# Nanobody mutations against a putative pre-16S rRNA nuclease

A tryptophan, set in a strand between a phenylalanine and an aspartate, was the landmark of this site, with helices and loops around it. The target was a putative pre-16S rRNA nuclease from a Planctomycetota bacterium, possibly a single domain of it. All structures and binding outcomes here were computed, not measured.

Target: MGKLLGLDHGDKRFGIALSDAGKVIATPRRVVEGVAALWDAIGALVEEEDIEAIVLGLPLNMDGSEGPRARKVIEFSRELEKRTGLQVYFWDERLSSFEAESALSEAGVHGHKRKSKVDMVAAQIILQGYLNDLNEEPPVTQG

Starting nanobody: QVQLVESGGGLVQPGRSLRLSCAASGYTVIGQLWAWYRQAPGKQRELVASILNPRNINYADSVKGRFTISRDNGKNTVYLQMNSLKPEDTAVYYCNVNFGEYWGQGTQVTVSS

Structure prediction before any mutation:
């Protein structure tokens, strides 16, 4: 019944997206600068939007191995669970910034506001990927 | 607390199959990065396979096409199906979560004629 919050963890900027209550469509919501502001924003959204869980992008190396960013994000996820009381799920973000840039170009978004839109569209792509997987049977995989 | 218990190892002949299991307690398998690593004597521990979800699975080149990682959310268990085993697959196999946030104690796999 509740919504999911999608989060793109950057060094200084954090992209936020929300799902609908039916968990079908992700919508970009905002970009937040700084960790202190992020805690405030998430706290407000959890109260206002009936958030039941968080989907956090996991920046794997392209071969699926750990990089320094992945370790930092995993450590951040435990603080996020502690502060919100919400379960955190990961989704692969290896291509999300590239996809966000492509979507903004197709939509004609240019100029100085593009950076913040990239971050929240990246969060949308992360969350939408999780929602699509949640709502479909797993694909048949061959090793 | 969190426990990861591997099972399914053993001594097998080349060309045979084994299935390793990693049962998790105190921790969910859903939405977390699970992996199998292996370590042969005198070598560094190396990634064998990882799964974040059914559409995000990675394999070491040396095992592609032979090994399959999977999970059963209902049993809170991650599996490694190992087919066409070779002597160079001989190692202690460890499961872990989130790049070593937790490790299992390991299960020995020995492939020898």
């Amino acid at each position: 019944m509740g919504k999911l919050l999608g989060l793109d963890h950057g060094d200084k900027r954090f992209g936020i997206a929300l799902s609908d209550a039916g968990k079908v469509i992700a919508t970009p919501r905002r970009v937040v600068e700084g960790v202190a502001a992020l805690w405030d924003a998430i706290g407000a959204l959890v109260e206002e939007e009936d958030i039941e869980a968080i989907v956090l992008g996991l920046p794997l190396n392209m071969d699926g191995s750990e990089g320094p960013r992945a370790r930092k994000v995993i450590e951040f996820s435990r603080e996020l669970e502690k502060r919100t009381g919400l379960q955190v799920y990961f989704w692969d973000e290896r291509l999300s910034s590239f996809e966000a840039e492509s979507a903004l170009s197709e939509a004609g978004v240019h100029g100085h506001k593009r950076k913040s839109k990239v971050d929240m569209v990246a969060a949308q792509i992360i969350l939408q990927g999780y929602l699509n997987d949640l709502n479909e049977e797993p694909p048949v995989t061959q090793g | 607390q969190v426990q990861l218990v591997e099972s399914g190892g053993g001594l097998v002949q080349p060309g045979r199959s084994l299935r390793l299991s990693c049962a998790a307690s105190g921790y969910t398998v859903i939405g977390q990065l699970w992996a199998w690593y292996r370590q042969a004597p005198g070598k560094q521990r190396e990634l064998v396979a990882s799964i974040l979800n059914p559409r995000n699975i990675n394999y070491a080149d040396s095992v592609k096409g032979r090994f399959t990682i999977s999970r059963d959310n209902g049993k809170n268990t991650v599996y490694l199906q190992m087919n066409s085993l070779k002597p160079e697959d001989t190692a202690v196999y460890y499961c872990n979560v989130n790049f070593g946030e937790y490790w299992g104690q390991g299960t020995q796999v020995t492939v020898s004629s």

Numbering ran sequentially along each chain, without an antibody scheme. Each mutant was built from and compared with the reference, the best design up to that point.

## 1. I30→R

Looked at I30→R in CDR1. Predicted call: much stronger binding. The isoleucine had rested against target Y89. Arginine instead lay along target Y130 and L134, hydrogen-bonded to the D133 backbone, and formed salt bridges with D133 and E137. A long side chain with a positive tip seemed suited to this greasy patch edged with acids. The mutant became the reference.

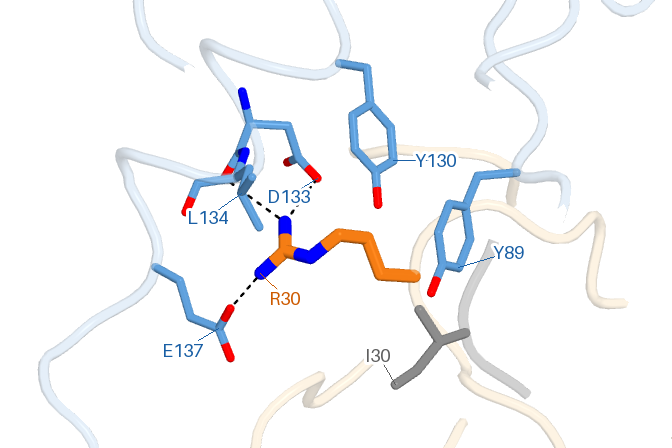
I30→R near target Y89, Y130, D133, L134 and E137, with the old side chain gray, the new one orange and target residues blue. Dashes in these pictures mark polar contacts in a single prediction; the text counts only contacts that most of the models share.

## 2. G31→T/F99→W

The G31→T/F99→W mutant was predicted to bind far less avidly than the reference. CDR1 G31 had made a backbone-to-backbone hydrogen bond with target F90, and CDR3 F99 had contacted target L60, S65, E66 and I74. The mutant could not be placed reliably, so crowding by either larger residue remained a guess. Both were dropped.

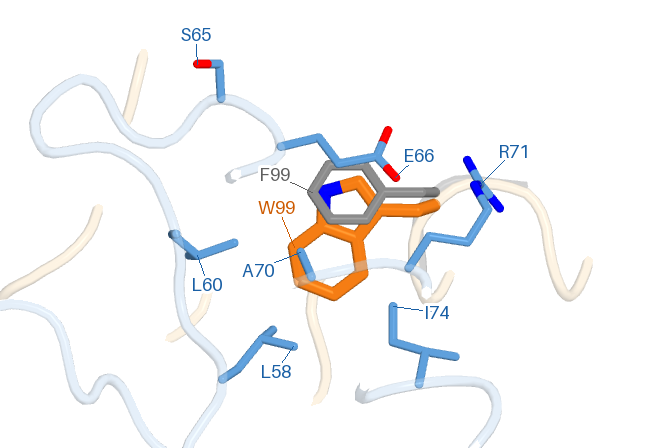
F99→W laid onto the earlier pose, near target L60, S65, E66 and I74.

## 3. F99→R

With F99→R introduced, the predicted verdict was impairment. Arginine left target L60 and S65, stayed against I74 and formed a salt bridge with E66, but sat near the like charge of target R71. Binder Y27 also lost its hydrogen bond to target R78. Such costs apparently outweighed the new contacts in this background, and the reference stood.

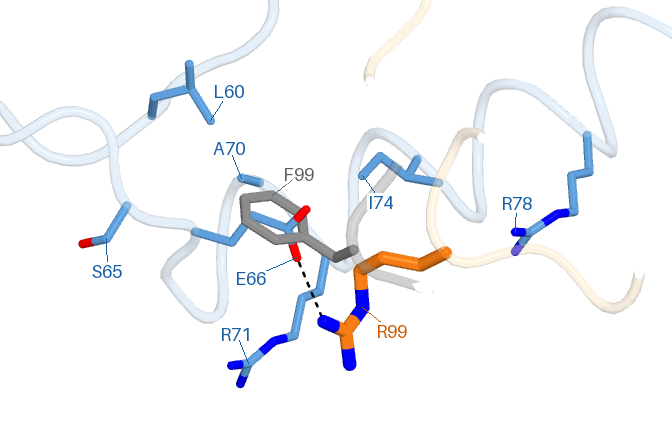
F99→R among target L60, S65, E66, R71, I74 and R78.

## 4. N56→S/N58→H/F99→R

Tried N56→S/N58→H/F99→R, and the prediction was a large gain in binding. In CDR2, serine preserved the asparagine's hydrogen bond to target D92. At 58, histidine shifted a hydrogen bond from the target's G64 backbone to that of D63 and lay against G64 and S65. Binder R99 again paired with target E66.

Since F99→R alone had hurt, the gain probably depended on one or both CDR2 mutations, perhaps through a closer fit to the target loop. All three were carried forward.

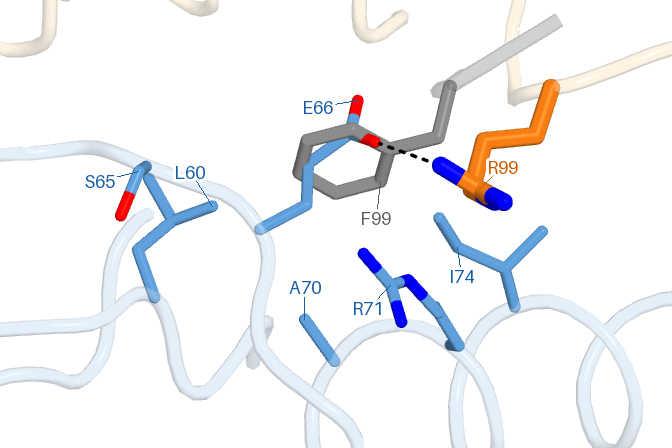
F99→R in the triple mutant, near target E66, R71 and I74.

## 5. L52→F/S56→L/G100→T

Far weaker binding was expected of L52→F/S56→L/G100→T. In CDR2, phenylalanine touched the same target residues as leucine had: L58, F90, W91 and D92. L56 reached target L60 and R94 but could not keep serine's hydrogen bond to D92, and binder N53 came off target W91. CDR3 position 100 only grazed target R78, before and after. Added bulk in CDR2 was a plausible cause, and nothing was kept.

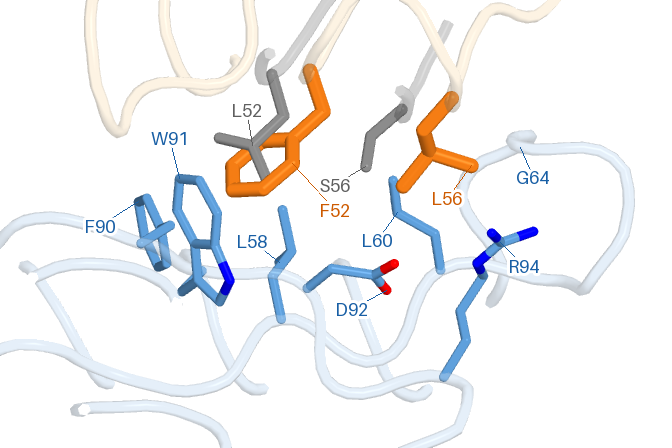
L52→F/S56→L near target L58, L60, F90, W91, D92 and R94.

## 6. R30→Y/N98→W

For R30→Y/N98→W, the computed verdict was severe impairment. Tyrosine still met target Y130 and L134 and hydrogen-bonded to D133, but had no charge for the salt bridge. In CDR3, tryptophan traded N98's backbone hydrogen bond with target R78 and its contact with F90 for packing against I74 and R78. Either loss could have mattered. The reference was unchanged.

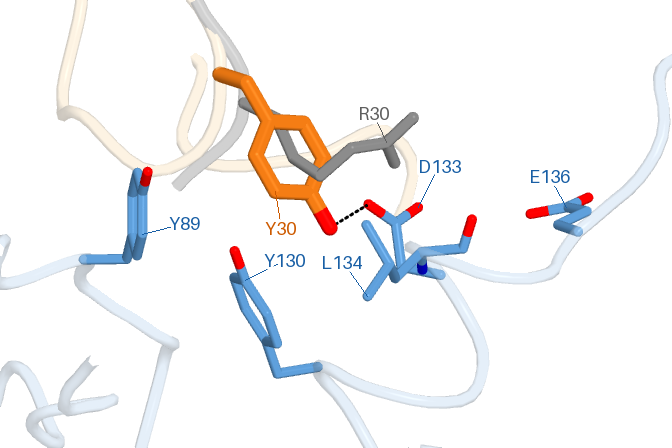
R30→Y beside target Y130, D133 and L134.

## 7. Y27→I

Looked at Y27→I in CDR1. Predicted call: essentially no effect on binding. The tyrosine by now only brushed target Q87, and isoleucine found no lasting contact, so the position seemed peripheral. Y27 stayed.

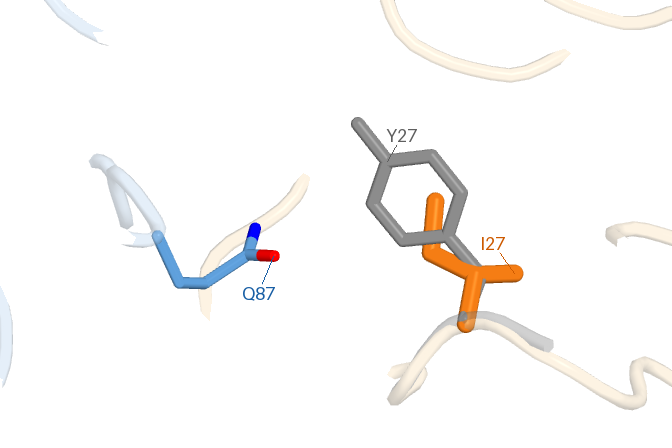
Y27→I near target Q87.

## 8. Q32→N/W34→F

The Q32→N/W34→F mutant was predicted to bind more avidly than the reference. The shorter asparagine gave up glutamine's hydrogen bond to the target's V88 backbone and only skimmed V88, Y89 and F90. Neither aromatic residue at 34 held the target steadily. The contacts did not explain the gain. Both CDR1 mutations joined the reference.

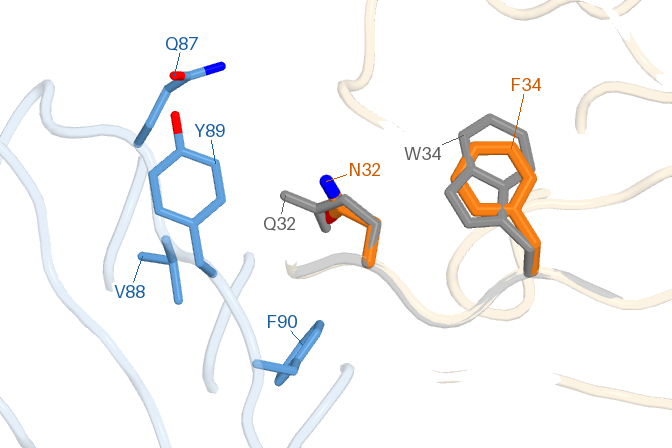
Q32→N/W34→F near target Q87, V88, Y89 and F90.

## 9. N98→W

With N98→W alone, the predicted verdict was a steep decline in binding. The indole lay against target E66, R71 and I74, replacing the asparagine's links to R78 and F90, while binder R99 lost I74. The ring seemed to intrude on its neighbour's space, which may also have contributed to the R30→Y/N98→W result. N98 was retained.

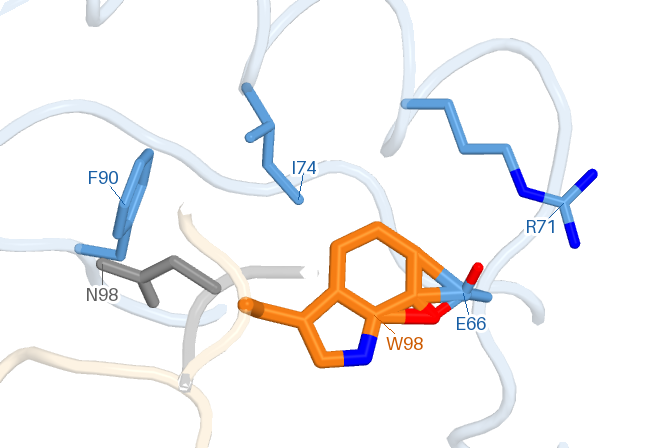
N98→W among target E66, R71, I74 and F90.

## 10. R30→I/R99→L

Tried R30→I/R99→L, and the prediction was reduced binding. I30 kept only target Y130, losing L134 and D133. L99 nestled against target E66, A70, R71 and I74 and made a backbone hydrogen bond with R71, but the E66 salt bridge was gone. The earlier I30→R result pointed to position 30 as a likely cost, leaving the effect of L99 unknown. Both arginines stayed.

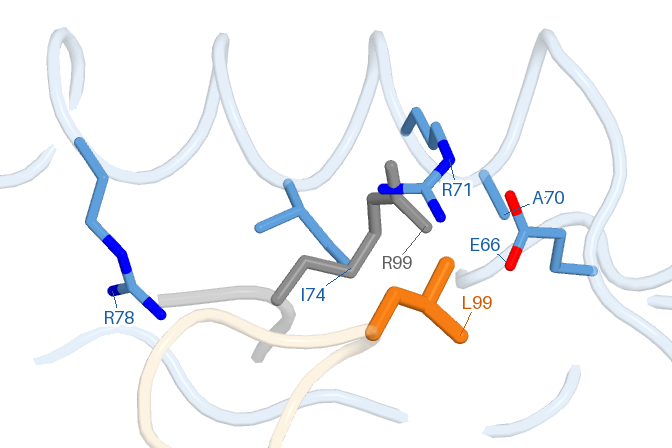
R99→L among target E66, A70, R71 and I74.

## 11. L52→F/S56→T/G100→A

L52→F/S56→T/G100→A was expected to bind much less well than the reference. F52 again reached no new partner, and A100 hardly met target R78. Threonine kept the hydrogen bond to target D92 and added one to R94, yet binder N53 lost target W91 and binder H58 lost the D63 backbone. L52→F, shared with mutant 5, was a suspect, although both mutants also enlarged positions 56 and 100. None was adopted.

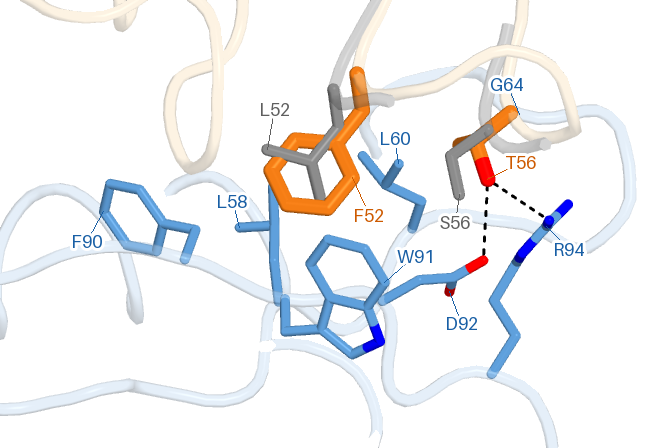
L52→F/S56→T near target L58, F90, W91, D92 and R94.

## 12. R30→P/S56→M

For R30→P/S56→M, the modelled verdict was marked impairment. Proline touched only target P139, abandoning Y130, D133 and L134. Methionine, like leucine earlier, spread over target L60, D92 and R94 without the D92 hydrogen bond, and binder L52 slipped off target L58. Both aspartates had lost a polar partner, a likely reason for the drop. The reference held.

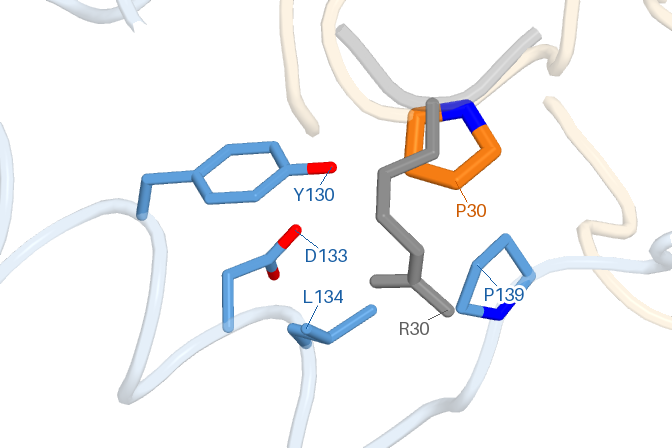
R30→P near target Y130, D133, L134 and P139.

## 13. T28→S/L52→K

Looked at T28→S/L52→K. Predicted call: far weaker binding. No dependable pose emerged. CDR1 T28 had scarcely touched target Y89, whereas L52 had sat against target L58, F90, W91 and D92. A charge in that largely hydrophobic spot seemed the likelier culprit, though it was not tested alone. Both were discarded.

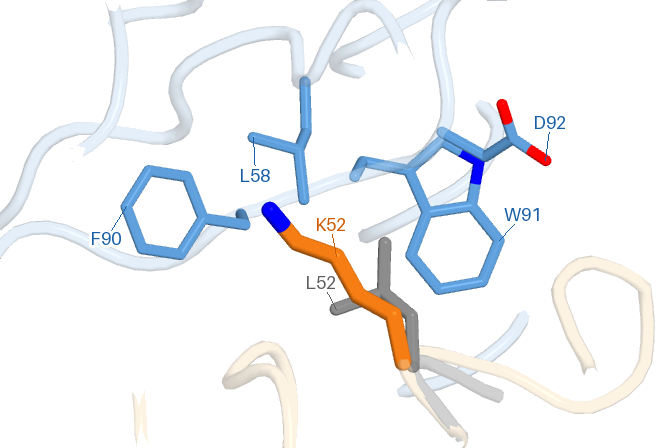
L52→K laid onto the earlier pose, near target L58, F90, W91 and D92.

## 14. R55→Q

The R55→Q mutant was predicted to bind about as well as the reference. Both residues at this CDR2 position made the same backbone hydrogen bond with target R94, suggesting that the side chain mattered little. R55 remained.

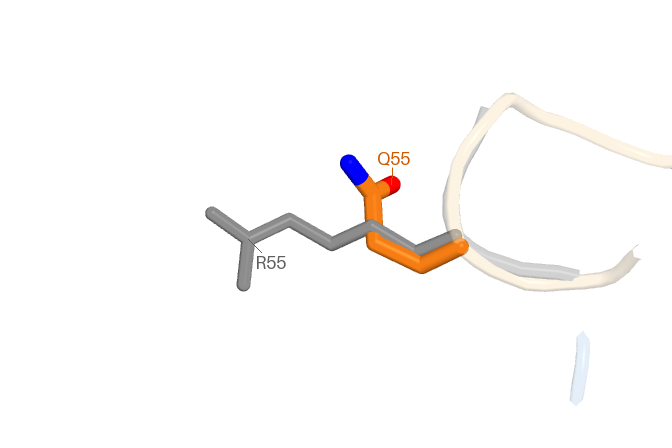
R55→Q, with no target residue close enough to be drawn.

## 15. I57→G/N98→R

With I57→G/N98→R introduced, the predicted verdict was heavy impairment. Glycine lost the isoleucine's faint contact with target D63 and G64. R98 left target R78 and F90 for a salt bridge with E66, and the pose shifted: binder R99 paired with target E81, and binder S56 came away from D92. Competition between adjacent arginines or a looser CDR2 could have been responsible. Neither mutation was kept.

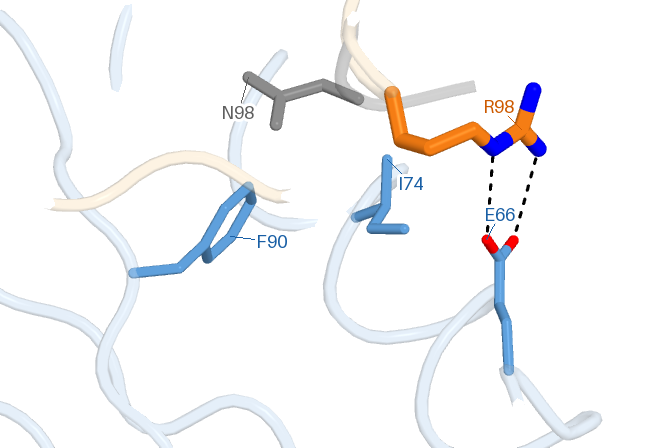
N98→R near target E66, I74 and F90.

## 16. G31→D

Tried G31→D, and the prediction was a large loss of binding. Aspartate preserved the backbone bond with target F90, added contacts with Y89 and Y130, and hydrogen-bonded to Y130. These contacts did not account for the loss. With G31→T in mind, a reasonable inference was that a side chain strained this close approach to the strand. Glycine stayed.

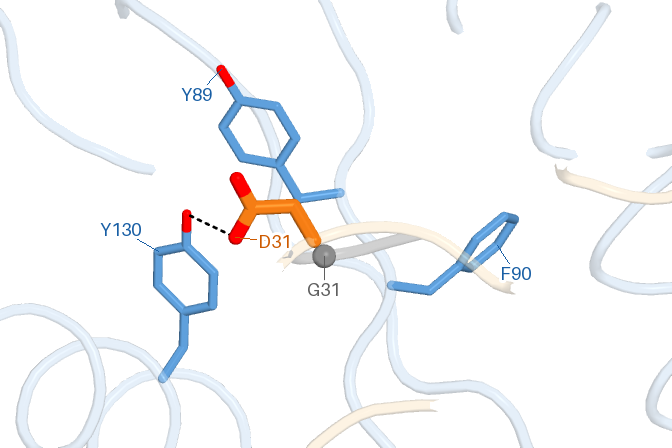
G31→D beside target Y89, F90 and Y130.

## 17. N53→S/R55→D

N53→S/R55→D was expected to bind much like the reference. Serine rested on target W91 as asparagine had, and the backbone bond from 55 to target R94 survived the charge reversal. These CDR2 positions appeared tolerant, and the reference was left as it was.

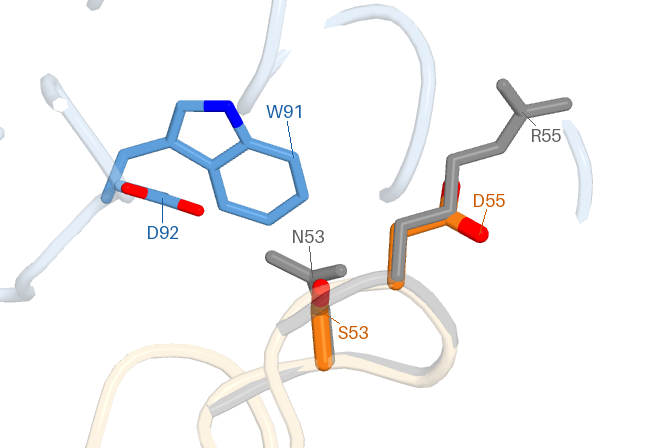
N53→S/R55→D near target W91 and D92.

## The best design and what the target wanted

Mutant 8 was the best overall, carrying I30→R/Q32→N/W34→F/N56→S/N58→H/F99→R. It was predicted to bind far better than the starting nanobody, with a confidently modelled interface in which the binder's framework R71 also formed a salt bridge with target D133.

Final nanobody: QVQLVESGGGLVQPGRSLRLSCAASGYTVRGNLFAWYRQAPGKQRELVASILNPRSIHYADSVKGRFTISRDNGKNTVYLQMNSLKPEDTAVYYCNVNRGEYWGQGTQVTVSS

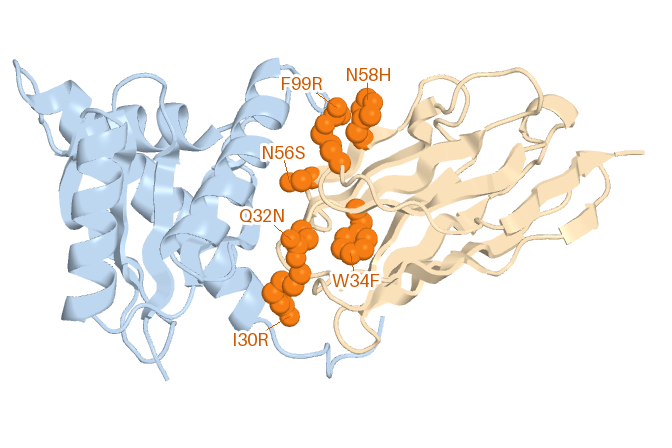
The whole final complex, with the target pale blue, the binder pale orange and side chains that differ from the start as orange spheres.

In CDR1, the predictions favored arginine at 30, spanning target Y130 and L134 to reach D133, and glycine at 31 against the F90 backbone. N32 and F34 were favored as a pair. In CDR2, they favored leucine at 52 against target L58, F90 and W91, a small hydrogen-bonding residue at 56 for D92, and histidine at 58 along the D63–S65 loop. In CDR3, they favored the compact N98 by target R78 and F90, with R99 facing E66 only in company with S56 and H58. Positions 27, 53 and 55 tolerated the substitutions tried.

The clearest things to avoid, on these predictions, were aspartate at 31 and tryptophan at 98. Evidence from combined mutations also argued against losing the charge at 30, putting an aromatic or charged residue at 52, placing a long hydrophobic one at 56, or adding a second arginine at 98.